# Changing a helical minibinder against a bacterial alpha/beta hydrolase

The target, an alpha/beta hydrolase: MTPKLVIVPGLGDSGPDHWQTLWEQKFGASRVRHDDPENPTPQGWSARLQQVIEATPGDLILVGHSCGVLTIVHWAELYGGHLRVRGALLVGPTDAEQADMPALYPAVCQMAPVPLSPLPFPALVIASENDPYAGFERAEFFAQAWEAEFMTAGEAGHINTESGHGDWPDGEMLLSEAMHAWTPPDFVRL

The starting binder, 65 residues long: SEEERDRRVLAEYTEYYREELLTANSKEKREILREFRDDLESQGLFTPTEILRLQYRFYKIVKSF

Backbone model:
Amino acid sequence: MTPKLVIVPGLGDSGPDHWQTLWEQKFGASRVRHDDPENPTPQGWSARLQQVIEATPGDLILVGHSCGVLTIVHWAELYGGHLRVRGALLVGPTDAEQADMPALYPAVCQMAPVPLSPLPFPALVIASENDPYAGFERAEFFAQAWEAEFMTAGEAGHINTESGHGDWPDGEMLLSEAMHAWTPPDFVRL
Amino acid sequence: SEEERDRRVLAEYTEYYREELLTANSKEKREILREFRDDLESQGLFTPTEILRLQYRFYKIVKSF
Repeated sequence: MTPKLVIVPGLGDSGPDHWQTLWEQKFGASRVRHDDPENPTPQGWSARLQQVIEATPGDLILVGHSCGVLTIVHWAELYGGHLRVRGALLVGPTDAEQADMPALYPAVCQMAPVPLSPLPFPALVIASENDPYAGFERAEFFAQAWEAEFMTAGEAGHINTESGHGDWPDGEMLLSEAMHAWTPPDFVRL
Repeated sequence: SEEERDRRVLAEYTEYYREELLTANSKEKREILREFRDDLESQGLFTPTEILRLQYRFYKIVKSF
């Protein structure tokens, strides 16, 4: 059985042309939708992610972008993960502790401190070398703390609609490569 | 086949870097990964997507050292 994707958007939700929305449509993914997408809190956003996980049957792969990555790591800290979550793609992790974050997006500061515990599932961090919301070295530090794999997307901006990825074929390819390791054929032979 | 070519490429670069990898620290491993990408780009034999796939697969090999 192929695992189901759970889309975890960032601040302001993902618009209709965002690669996460296109992936949701293409792959029939489940999606986290917050009551207030402009107000990220560790407890509230983790609770909503947990609700979606509980409601989605089968093995799951979480797909987070920006503040959605922070949602996943806070959820893992608060809930300890979930047995059906087999891995996570963590794209452009927002640095809630970045010095200029209070001026840029003060609501994101509510997600600080960023948890630094190892994740209870395998993960791949994809980071852009010119992301204005997380230094490349900060994203690598987070990946090391989370015990996640780490790949560059090159100079890809914030990897959002405005940086121009469409349905992001390279991201889809990397996810496919990672999922083979996270959900090996032996697991599905039964 | 494309898969057979990829395995050959990964095996060749693993053998080329083996001695360095046995003692490499995190910084040196990152430099090896950059050199791997640059070498593949310079050959002109791979698409950008193929290079990205090979980079991820080689990254996993490097991490296993």

All structures and outcomes here were computed, and none was measured.

The target site joined strand residues (L124 and E149 through T152) with helical ones (including E140, Q144, D170, M173, L174, E177 and A178), mixing nonpolar surface with acidic side chains. The binder laid helix 3 across it, while helix 2 reached E140. Below, residues numbered above 100 belong to the target and all others to the binder. Each mutant was made from the incumbent, the best design so far, and compared with it.

## L52F/Y56M

Both changes fell in helix 3. L52 had packed against D170, M173 and L174. Y56 had contacted L124, E149, M151, L174, E177 and A178, and hydrogen-bonded to E149. The prediction placed this mutant far below the incumbent. No reliable pose emerged. Phenylalanine may have crowded position 52, or methionine may have poorly replaced tyrosine's ring and hydroxyl.

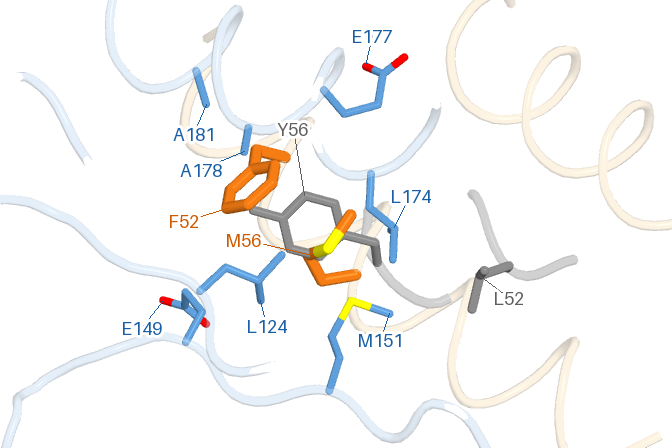
Y56M and L52F near target L124, E149, M151 and L174, with old side chains gray, new ones orange and target residues blue. Only one of the repeated predictions is pictured each time, with dashes for its possible hydrogen bonds; only those that persist from model to model count as bonds in the text.

## S26P/Q55Y

S26, in helix 2, had no lasting target contact, and Q55, in helix 3, only grazed M151. The changes seemed to hurt predicted binding. Y55 packed against M151 and T152, while P26 still made no consistent contact. The added packing did not explain the decline, though proline might have disturbed helix 2.

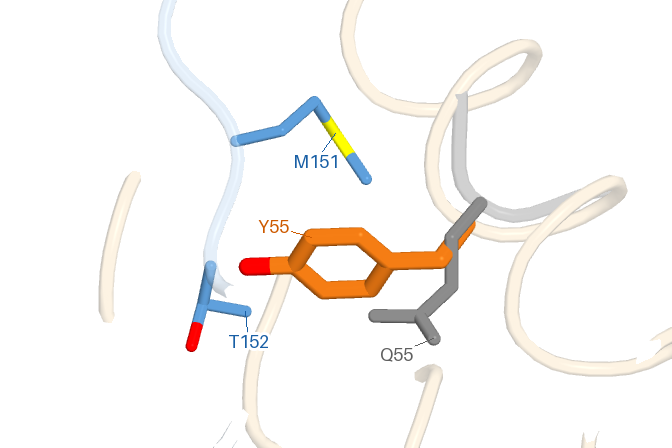
Q55Y beside target M151 and T152.

## R30Q/L52R

R30, in helix 2, had packed and formed a salt bridge with E140, and L52 had rested on D170, M173 and L174. The computed verdict was strongly detrimental. The complex could not be modelled with confidence. Glutamine removed a charge that complemented E140, and arginine brought one to a largely nonpolar patch, so either might have been responsible.

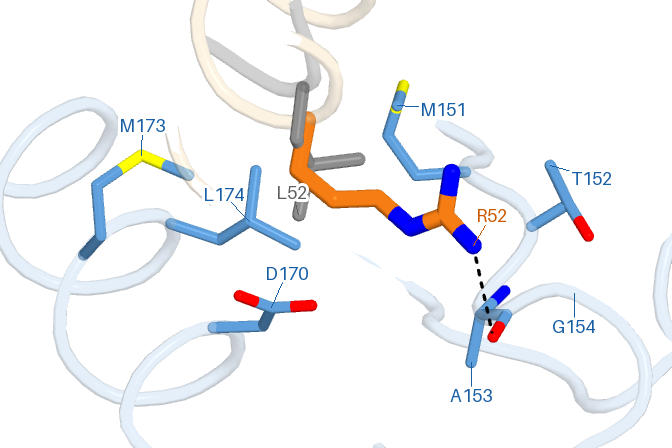
L52R near target M151, D170, M173 and L174.

## T49R/Y59F

In helix 3, T49 had hydrogen-bonded to D170 and touched M173. Y59 had leaned on E149 and hydrogen-bonded to the F150 backbone. Modelling ranked the mutant well beneath the incumbent, with no dependable placement. Both changes removed a hydroxyl, suggesting that at least one of those hydrogen bonds helped position the helix.

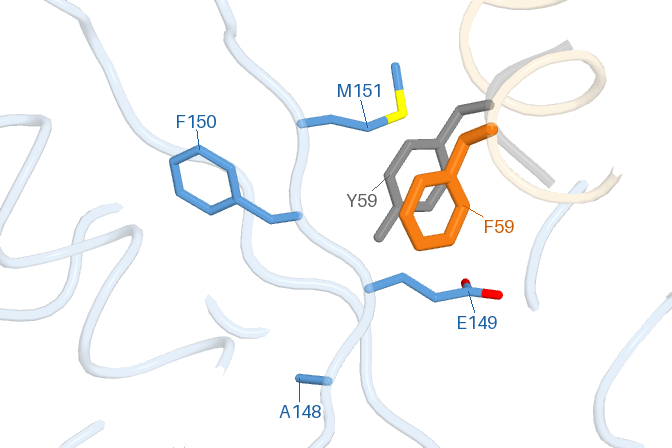
Y59F beside target E149, F150 and M151.

## S26Y/R53K

S26 had lacked a steady partner, while R53, in helix 3, had lain against M173 and E177. This pair appeared to help predicted binding and became the incumbent. Y26 packed against E140 and Q144 and hydrogen-bonded to E140. K53 kept arginine's partners, and K60 gained a salt bridge to E149. Tyrosine's longer reach offered a plausible explanation, although neither change was tested alone.

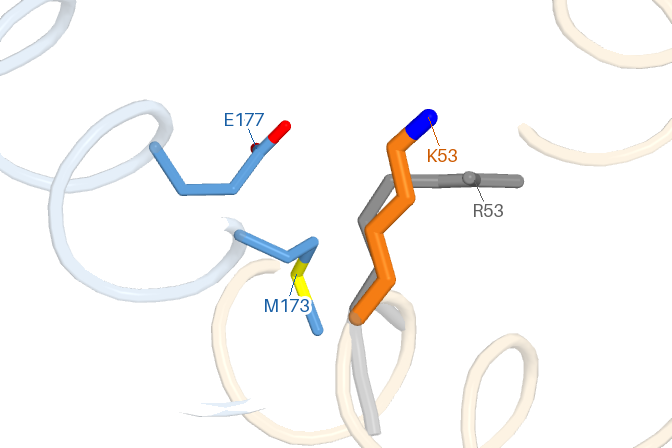
R53K beside target M173 and E177.

## R30K/K60L

R30 had paired with E140, and K60, in helix 3, with E149. The pair was predicted to be highly beneficial and was carried forward. K30 kept the E140 salt bridge, and L60 packed against E149. The design improved despite losing the salt bridges from position 60 to E149 and from R37 to E129. Exposed ion pairs often contribute little, and leucine may have fitted better against the nonpolar stem of E149.

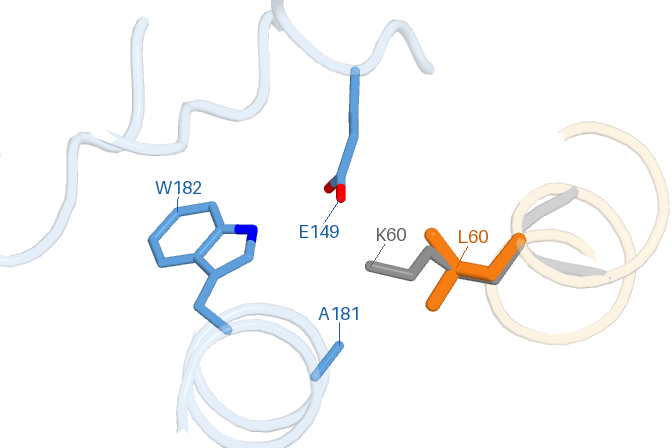
K60L near target E149, A181 and W182.

## Y56H/Y59R

Y56 had spanned the strand and helix residues, bonding to E149, while Y59 had bonded to the F150 backbone. The calculation put this mutant far behind the incumbent. Its pose was too uncertain to interpret. Histidine is shorter and more polar than tyrosine, and arginine more flexible, so neither was likely to reproduce the original fit.

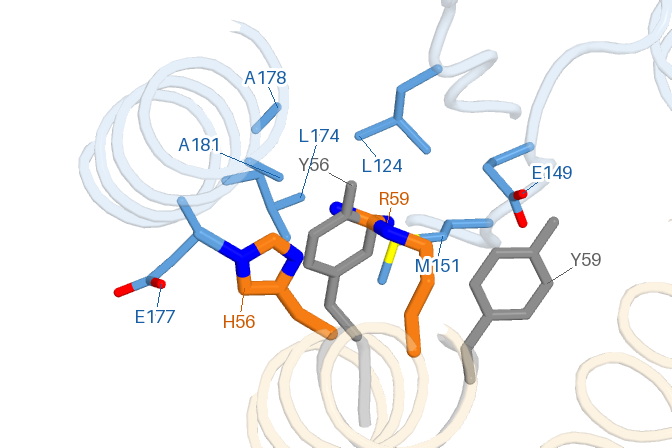
Y56H and Y59R near target L124, E149, M151 and L174.

## Y26W/Q55P

In the incumbent, Y26 had packed and hydrogen-bonded with both E140 and Q144, and Q55 had brushed M151. The changes seemed to damage predicted binding severely, leaving no trustworthy pose. Proline lacks the backbone NH that a helix needs and probably distorted helix 3, which obscured any effect of tryptophan.

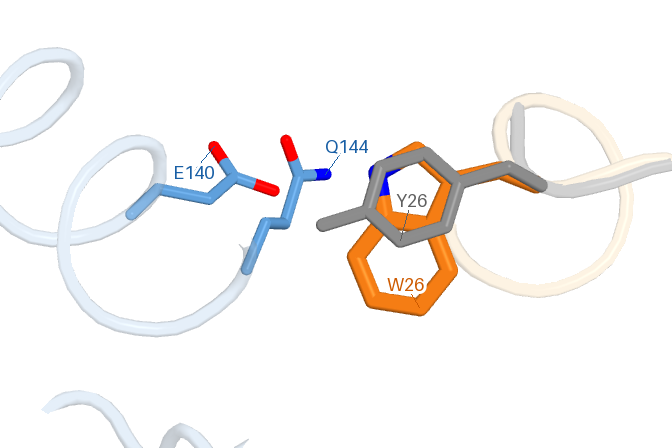
Y26W, laid onto the earlier design's pose, beside target E140 and Q144.

## K53R/L60K

Both changes restored starting residues. K53 had packed against M173 and E177, and L60 against E149. The modelled effect was detrimental. R53 kept the same partners, but K60 only skimmed E149 and E177, and the salt bridge from R37 to E129 returned. This was consistent with leucine being useful at 60, though lysine at 53 could also have mattered.

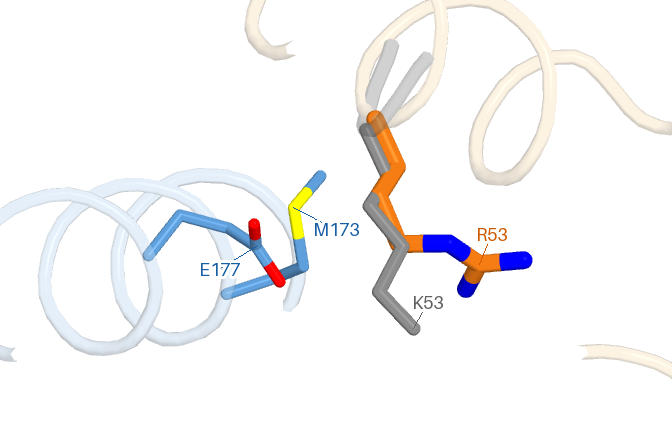
K53R beside target M173 and E177.

## Q55N/Y56F

Q55 had made slight contact with M151, whereas Y56 had packed broadly and bonded to E149. The prediction left the mutant far short of the incumbent. N55 packed and hydrogen-bonded with E177, F56 lay against M151, D170 and L174, and Y26 lost its packing on E140. These altered partners suggested that the binder had shifted, perhaps for want of the hydroxyl at 56.

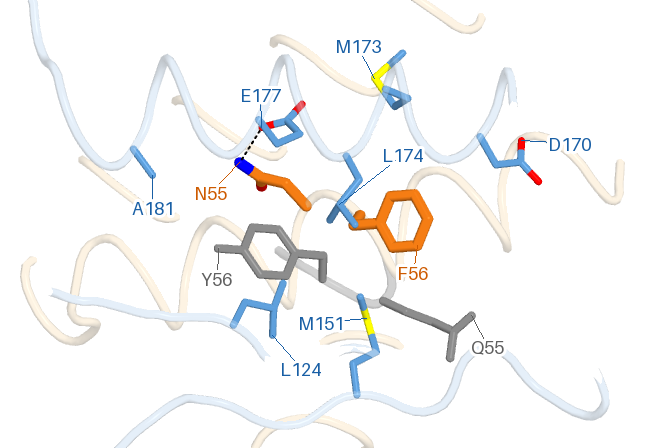
Y56F and Q55N near target M151, D170, L174 and E177.

## L52H/Y59W

L52 had covered D170, M173 and L174, and Y59 had engaged E149 and the F150 backbone. Predicted binding appeared to suffer greatly. H52 kept leucine's partners and hydrogen-bonded to D170 and the T152 backbone, while W59 bonded to E149. Q55 gained packing on M151, and K63 gained packing and a salt bridge with E149. However, T49 lost its bond to D170, Y56 lost E149, and the F150 bond disappeared. The new contacts apparently could not replace those they displaced.

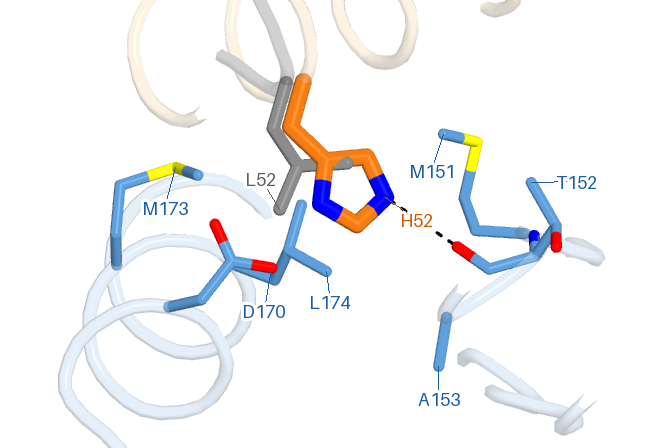
L52H near target T152, D170, M173 and L174.

## K53M/L60I

K53 had rested on M173 and E177, and L60 on E149. The computed verdict was heavily unfavorable, and no convincing complex formed. Methionine removed a positive charge near E177, while beta-branched isoleucine suits helices less well than leucine. Either could have contributed.

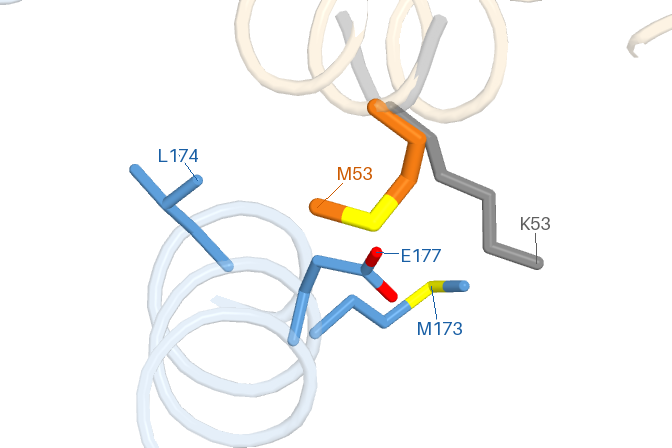
K53M near target M173, L174 and E177.

## Y26N/L52W

Y26 had engaged E140 and Q144, and L52 had sat against D170, M173 and L174. Modelling placed the mutant far under the incumbent and could not settle its position. Asparagine may have been too short to replace tyrosine, and tryptophan too bulky for leucine's place.

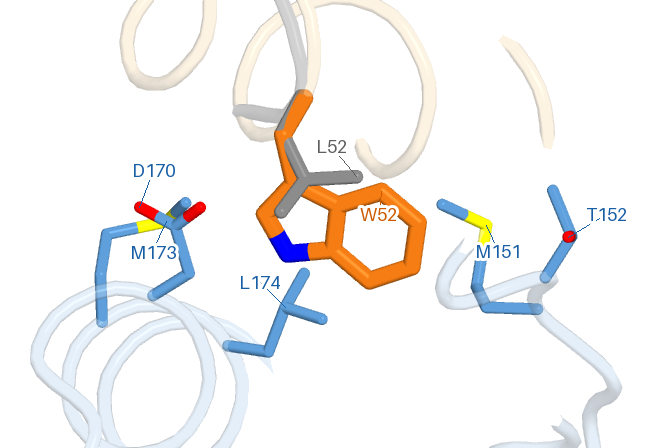
L52W, laid onto the earlier design's pose, near target D170, M173 and L174.

## Y26R/L52I

Y26 had bonded to E140 and Q144, while L52 had packed on D170, M173 and L174. The pair seemed very harmful to predicted binding. I52 retained all of leucine's partners, and R26 packed and bonded with Q144 but missed E140. Losing that contact may have mattered, as may isoleucine's different shape: keeping the same neighbors does not guarantee the same fit.

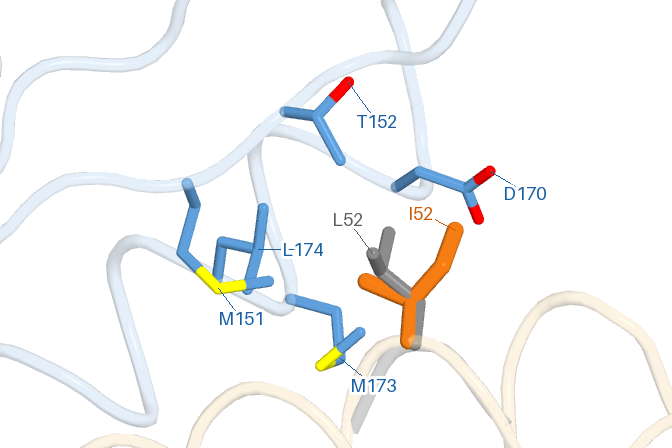
L52I near target D170, M173 and L174.

## K30S/K53I

K30 had formed a salt bridge with E140, and K53 had contacted M173 and E177. The changes were predicted to be detrimental. S30 scarcely reached E140, and although I53 kept lysine's partners, L52 lost its packing on M173. Removing two positive charges facing an acidic surface was a likely cause.

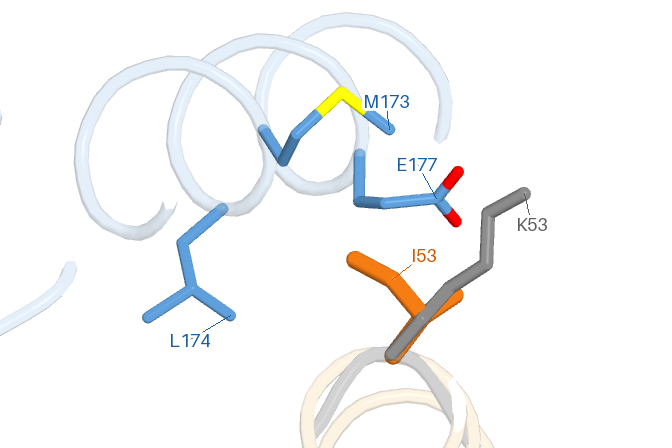
K53I near target M173, L174 and E177.

## L52I/Y56Q

L52 and Y56, a helical turn apart, had shared L174 and together covered much of the nonpolar surface. The calculation ranked this mutant far lower than the incumbent, without a credible pose. Glutamine could hydrogen-bond but offered no ring to cover that surface, and isoleucine may have added to the mismatch.

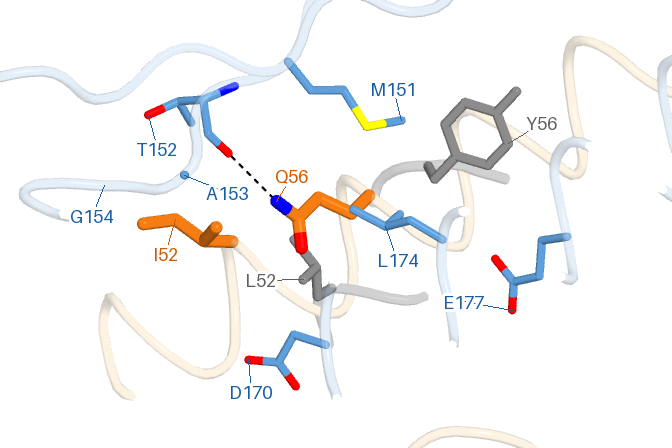
Y56Q and L52I near target M151, D170, L174 and E177.

## K30R/Y56F

K30 had paired with E140, and Y56 had combined broad packing with its bond to E149. The changes appeared to weaken predicted binding sharply. R30 kept the salt bridge, and K63 gained one with E149. F56 retained L124, M151, L174, E177 and A178 but lost E149 entirely. This again pointed to the tyrosine hydroxyl, although the return to arginine at 30 may have shared the cost.

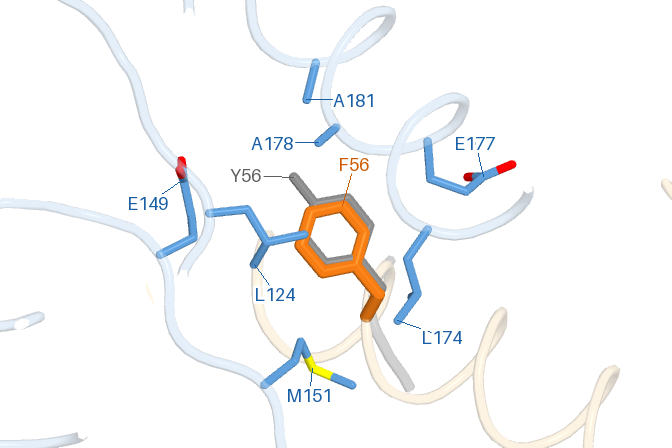
Y56F near target L124, E149, M151 and L174.

## The final design

The best design carried S26Y/R30K/R53K/K60L. It had a confidently modelled interface and ranked far above the start in predicted binding.

Its sequence: SEEERDRRVLAEYTEYYREELLTANYKEKKEILREFRDDLESQGLFTPTEILKLQYRFYLIVKSF

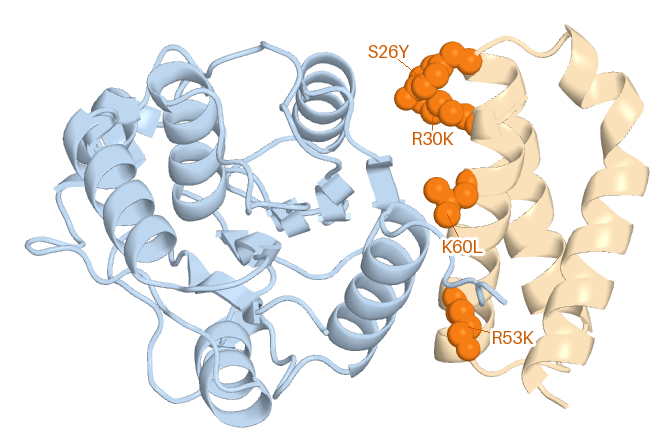
The whole final complex, with the target pale blue, the binder pale orange and side chains that differ from the start as orange spheres.

## What the target wanted from a binder

The predictions favored a helix 3 anchored by leucine at 52, against M173 and L174, and tyrosine at 56, covering L124, M151, L174 and A178 while bonding to E149. Hydroxyl-bearing residues flanked this core, with T49 bonding to D170 and Y59 to the F150 backbone. Every mutant that altered any of these positions fared far worse, although paired changes left individual contributions uncertain.

Around the core, the predictions favored tyrosine at 26 to reach E140 and Q144, lysine at 30 to pair with E140, lysine at 53 along M173 and E177, and leucine at 60 against E149. R57, never varied, supplied a salt bridge to E177.

The modelled results argued against proline in these helices, bulkier, polar or beta-branched residues at 52, loss of the ring or hydroxyl at 56, and removal of the positive charges at 30 and 53. They also discouraged adding hydrogen bonds or salt bridges at the expense of the core's existing fit.